Nanobody variants against a bacterial cupin

Target cupin sequence: MKGGPSIKHLDDVPAEEMLRYEFADGRTASIWEKWIELSPRYFAFWNKWDPGAISSQHGHTGDHSNFILAGEIRCGDVVARAGTHIMLEWGDVFGPWEAGPEGCELYGFIAGEGQPFSGDTTAYEALLKARGARSVPLPMPKRLPPWILAKLGLPFTSSTTNWTAST

Starting nanobody sequence: QVQLVESGGGLVQAGGSLRLSCAASGSTFRIPLMGWYRQAPGKQRELVAAIFTTGSTKYGDFVKGRFTISRGNAKNTVYLQMNSLSVEDTAVYYCAADVAYLLTQVERYWGQGTQVTVSS

All structures and outcomes here were computed, with a model's assessment of the interface taking the place of an assay.

Mutant 1. Y101V/L102N, in the binder's CDR3, ranked about level with the starting design and was not kept. Y101 had rested against target W163 and T164, and L102 against target M18. The edits removed an aromatic ring and made a nonpolar side chain polar, but the model could not place the mutant reliably, so its contacts offered no explanation.

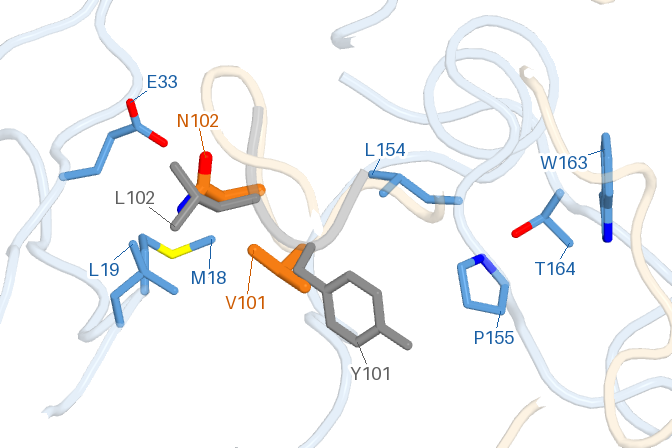
Y101V/L102N near target M18, W163 and T164, with old side chains in gray, new ones in orange and target residues in blue. The close-ups each come from a single predicted structure, whose polar contacts are dashed; the discussion ignores those that don't recur across predictions.

Mutant 2. F52H/R108T, in CDR2 and CDR3, was expected neither to help nor to hurt, and the starting design stayed. F52 had lain against target T61 and F117, and R108 against target S118. Histidine offered a more polar ring and threonine a shorter reach, but where either settled was uncertain.

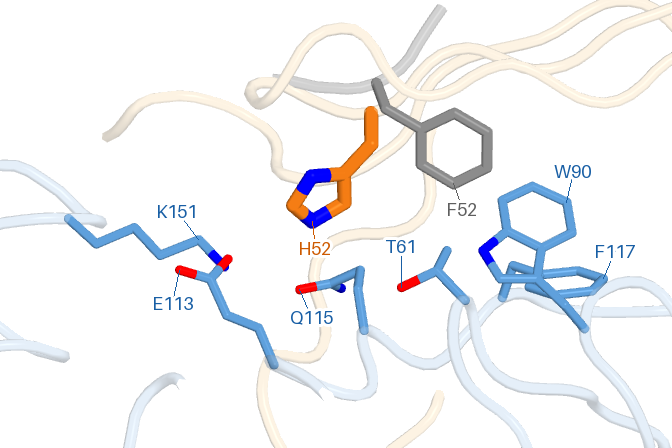
F52H among target T61, W90, Q115 and F117.

Mutant 3. Y101K/L102I, in CDR3, left predicted affinity about the same and was dropped. K101 exchanged the tyrosine's contacts with target W163 and T164 for packing against target L19 and a hydrogen bond to target S135. I102 stayed on target M18, as befitted a similar nonpolar side chain. Binder V106 lost its backbone hydrogen bond to target S56, so gains and losses may have cancelled.

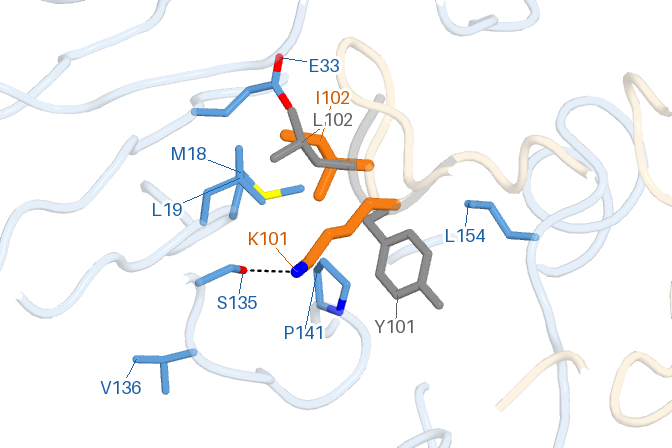
Y101K/L102I with target M18, L19 and S135.

Mutant 4. F29S/L102F, in CDR1 and CDR3, scored alongside the starting design and was not adopted. F29 had covered target L149, A150, G153, L154 and F156, whereas serine only grazed G153 and L154. The larger F102 reached beyond target M18 to W35, L38, F43, L144 and I148, while binder L103 moved off target I148 and L152 onto E33 and F45. Hydrophobic packing gained in one loop may have offset that lost in the other, though neither edit was tested alone.

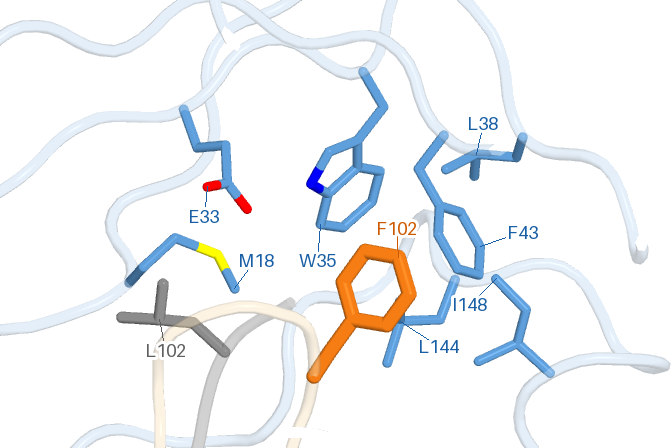
L102F among target M18, W35, L38, F43, L144 and I148.

Mutant 5. Q105S, in CDR3, made no clear difference to the ranking, and glutamine was retained. Q105 had touched target L19 and hydrogen-bonded to target S55. Serine was also neutral and polar, but the predicted complex was too uncertain to show whether the shorter side chain preserved either contact.

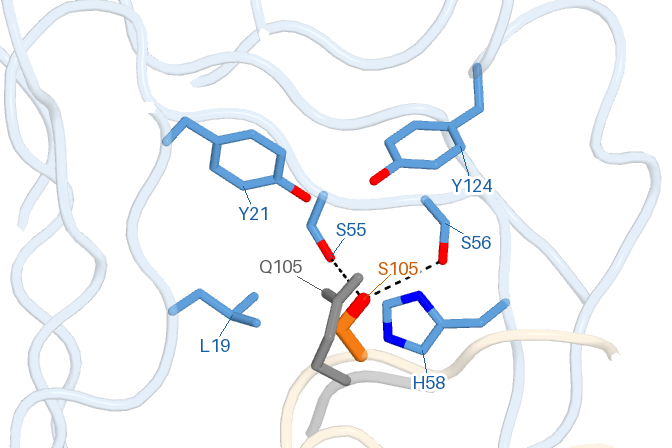
Q105S beside target L19, Y21 and S55.

Mutant 6. With A100P/L102V in CDR3, the nanobody was about as likely to bind as before, by the model, and neither edit went forward. A100 had sat against target P116, L152 and L154, and L102 against target M18. Both replacements were nonpolar, with proline also restricting the backbone, but no dependable structure showed how they fitted.

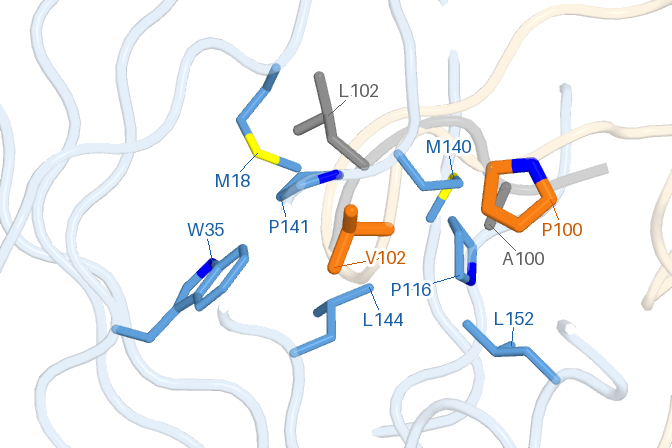
A100P/L102V near target M18, P116 and L152.

Mutant 7. Y101I/L103P, in CDR3, ranked roughly even with the start, which remained the best design so far. I101 gave up target W163 and T164 and only brushed M18 and L19. P103 kept the leucine's contacts with target F43, I148 and L152 and added W35, suggesting that this hydrophobic patch could accept another nonpolar shape. Elsewhere, binder F29 gained target P155, and binder V106 lost its backbone hydrogen bond to target S56.

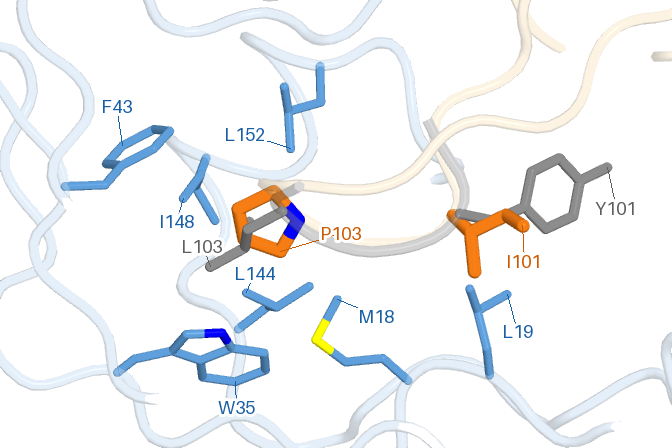
Y101I/L103P with target M18, L19, W35, F43, I148 and L152.

Mutant 8. R30P, in CDR1, was expected to enhance affinity and became the best design so far. Arginine had only skimmed target G153, and proline made similarly faint contact with target A150, L152 and G153. Binder Y101 picked up target M18, while binder F29 lost target L154. These small changes did not explain the gain, although proline may have helped by limiting the loop's flexibility.

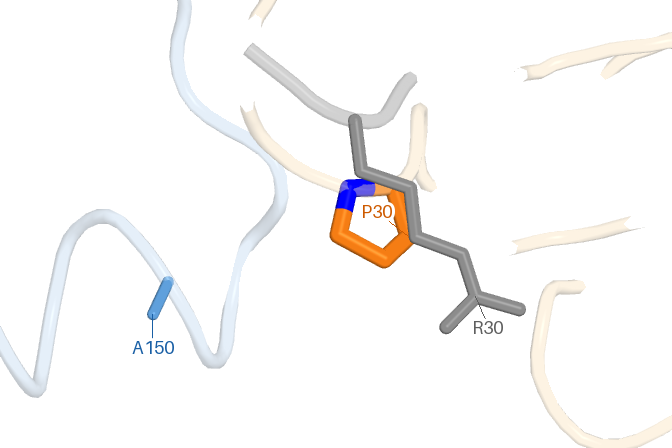
R30P next to target A150.

Mutant 9. D98R, in CDR3, scored far below the R30P design and was rejected. D98 had packed against target F117 and S118 and hydrogen-bonded to both the backbone and the side chain of S118. No reliable placement emerged for the mutant. A short carboxylate able to accept both bonds probably anchored the loop here, a role that a long, positive hydrogen-bond donor was poorly suited to fill.

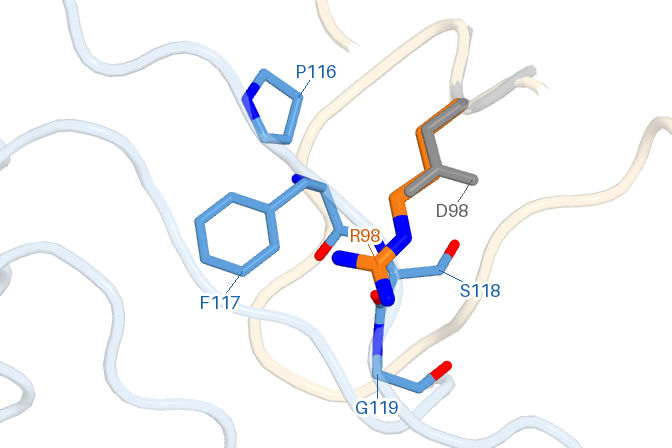
D98R near target F117 and S118, with the mutant laid onto the earlier design's pose.

Mutant 10. T28V, in CDR1, was predicted to leave affinity essentially unchanged, so the R30P design stood. T28 had made only glancing contact with target F156 in that design. Valine, with a methyl in place of the hydroxyl, leaned on target W163, while binder Y101 lost target M18. One nonpolar contact appeared to have been traded for another.

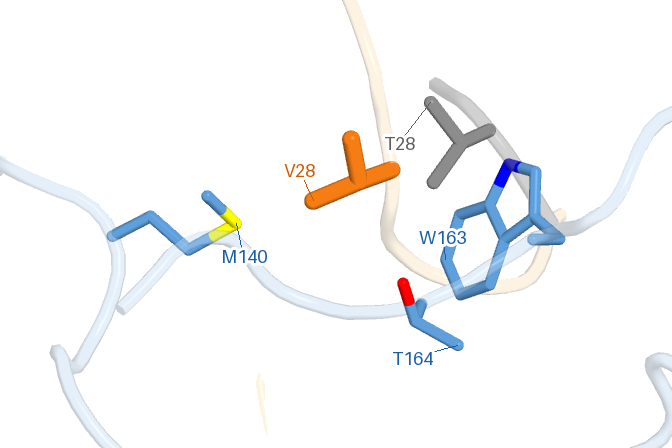
T28V near target M140, W163 and T164, with the old binder laid onto the new pose.

Mutant 11. P32T, in CDR1, ranked higher than the best design so far and was carried forward with R30P. Proline had nestled against target Q115, L152 and G153. Threonine, which unlike proline could donate a hydrogen bond, bonded to the backbone of target P116. Binder E107 gained packing and a hydrogen bond with target Y124, and binder W110 bonded to target E125, while binder L33 and Y101 lost target F117 and M18, respectively. The benefit may therefore have come from several new polar contacts across the interface.

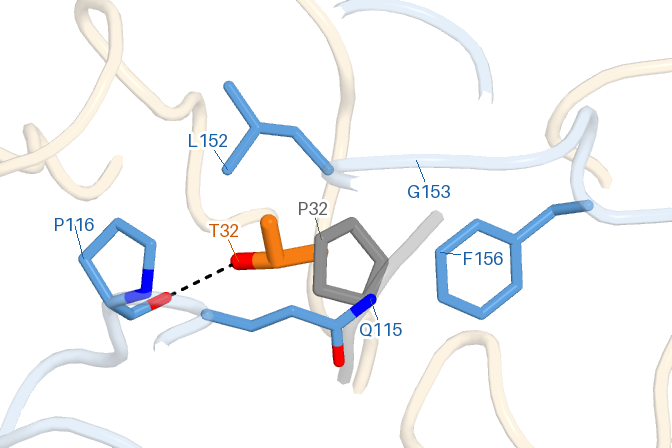
P32T with target Q115, P116, L152 and G153.

Mutant 12. F29Y/S56R, in CDR1 and CDR2, made the nanobody more likely to bind, by the model, and both edits were kept. By this stage F29 lay against target M140 and P141. Tyrosine preserved that packing and added a hydrogen bond to the backbone of target P139. Binder S56 had lacked a consistent partner, whereas the longer, positive arginine reached target W90 and formed a salt bridge with target E113. Binder V78 also met target F156. Each edit brought plausible chemistry, so neither could take sole credit.

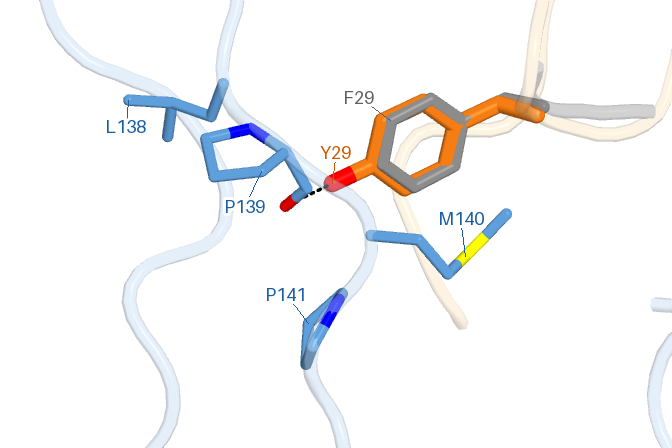
F29Y beside target P139, M140 and P141.

Mutant 13. K58F/R108H, in CDR2 and CDR3, scored above mutant 12 and replaced it as the best design so far. K58 had made no lasting contact, while phenylalanine set its ring against the aromatic target W90. H108 retained the arginine's contacts with target S118 and T121. The binder also shifted: its F52 reached target Q115, its T53 hydrogen-bonded to the backbone of target L152, and its T54 bonded to target E113. Among the losses was the bond from binder T32 to target P116. The aromatic contact may have contributed, but its effect could not be separated from R108H or the shift.

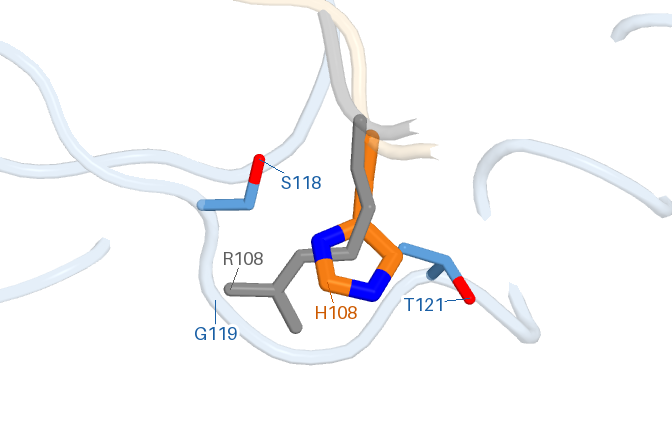
R108H with target S118, G119 and T121.

Mutant 14. L103R, in CDR3, was expected to reduce affinity sharply relative to mutant 13 and was discarded. Leucine had packed against target F43, I148 and K151. Arginine kept F43 and the bond from its own backbone to target H60, but left I148 and K151 for target G114 and hydrogen bonds to the backbones of target S39 and Y42. Binder Y29 also lost its hold on target P139. Since proline had been tolerated here in mutant 7, the likely cost was placing a long, charged side chain in a hydrophobic patch.

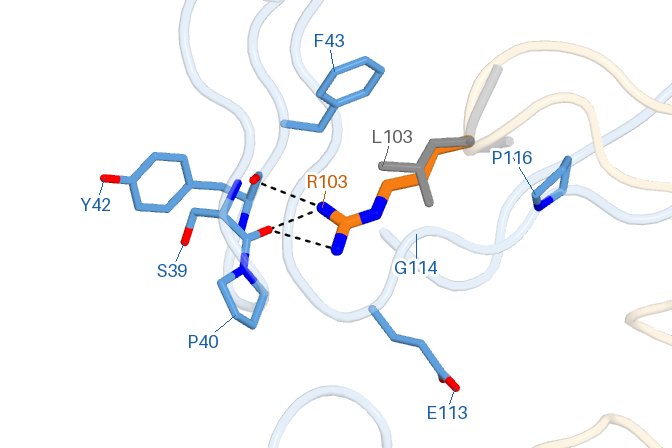
L103R among target S39, Y42, F43 and G114.

Mutant 15. Q105R, in CDR3, ranked far lower than the best design so far and was set aside. Arginine abandoned the glutamine's contacts with target L19 and S55 and hydrogen-bonded to the backbones of target M18, L138 and P139. The binder moved, and its Y29 came away from target P139 and P141. Serine had made little difference here in the starting design, so arginine's bulk or charge seemed a likelier cause than the loss of glutamine itself.

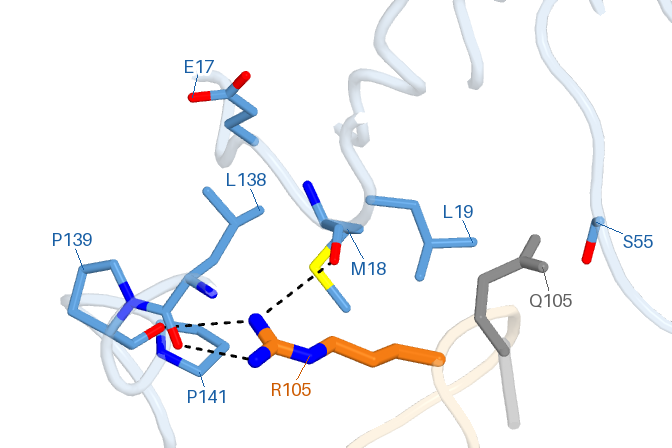
Q105R near target M18, L19, S55, L138 and P139.

Mutant 16. E107A, in CDR3, was expected to hurt compared with mutant 13, and glutamate stayed. E107 had hydrogen-bonded to target Y21 and Y124 and rested against the latter. Alanine reached neither and made only marginal contact with target S118. The decline probably reflected the loss of a carboxylate able to engage both tyrosine hydroxyls.

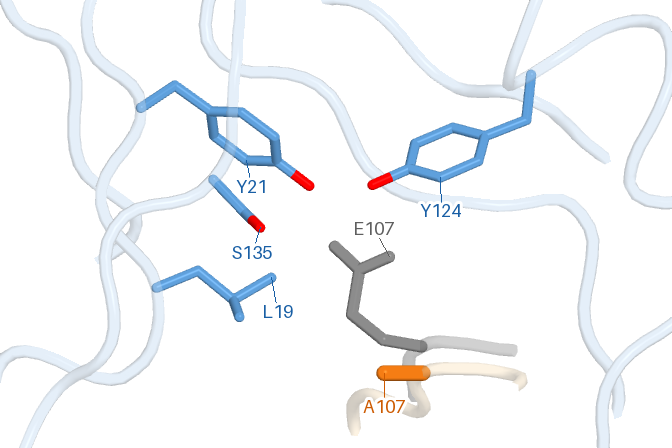
E107A with target Y21 and Y124.

The best design overall was mutant 13, which carried F29Y/R30P/P32T/S56R/K58F/R108H. It ranked far higher than the start, and its interface was predicted with confidence.

Final nanobody sequence: QVQLVESGGGLVQAGGSLRLSCAASGSTYPITLMGWYRQAPGKQRELVAAIFTTGRTFYGDFVKGRFTISRGNAKNTVYLQMNSLSVEDTAVYYCAADVAYLLTQVEHYWGQGTQVTVSS

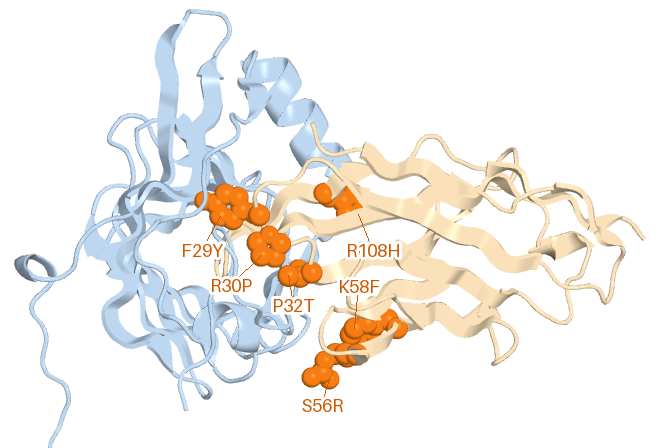
The whole final complex, with the target in pale blue, the binder in pale orange and side chains that differ from the start as orange spheres.

The predictions favored a binder whose CDR3 combined specific polar contacts with nonpolar packing. The best-supported needs were a short acidic side chain at 98 for target S118, a nonpolar one at 103 for target F43 and I148, a neutral polar one at 105 near target S55, and glutamate at 107 for target Y21 and Y124. Binder T104 and V106 hydrogen-bonded to target E33, H58 and S56 between them but were never varied. Positions 101 and 102 accepted several replacements, always in paired edits and without net gain.

Around that core, the model preferred proline at 30 and threonine at 32, each supported by a single edit. It also favored two pairs: tyrosine at 29 against target P139 to P141 with arginine at 56 beside target E113, and phenylalanine at 58 on target W90 with histidine at 108 near target S118 and T121. The changes to avoid were arginine at 98, 103 or 105 and trimming 107 to alanine. At 103 and 105, even new hydrogen bonds did not preserve predicted affinity once a long, positive side chain had been introduced.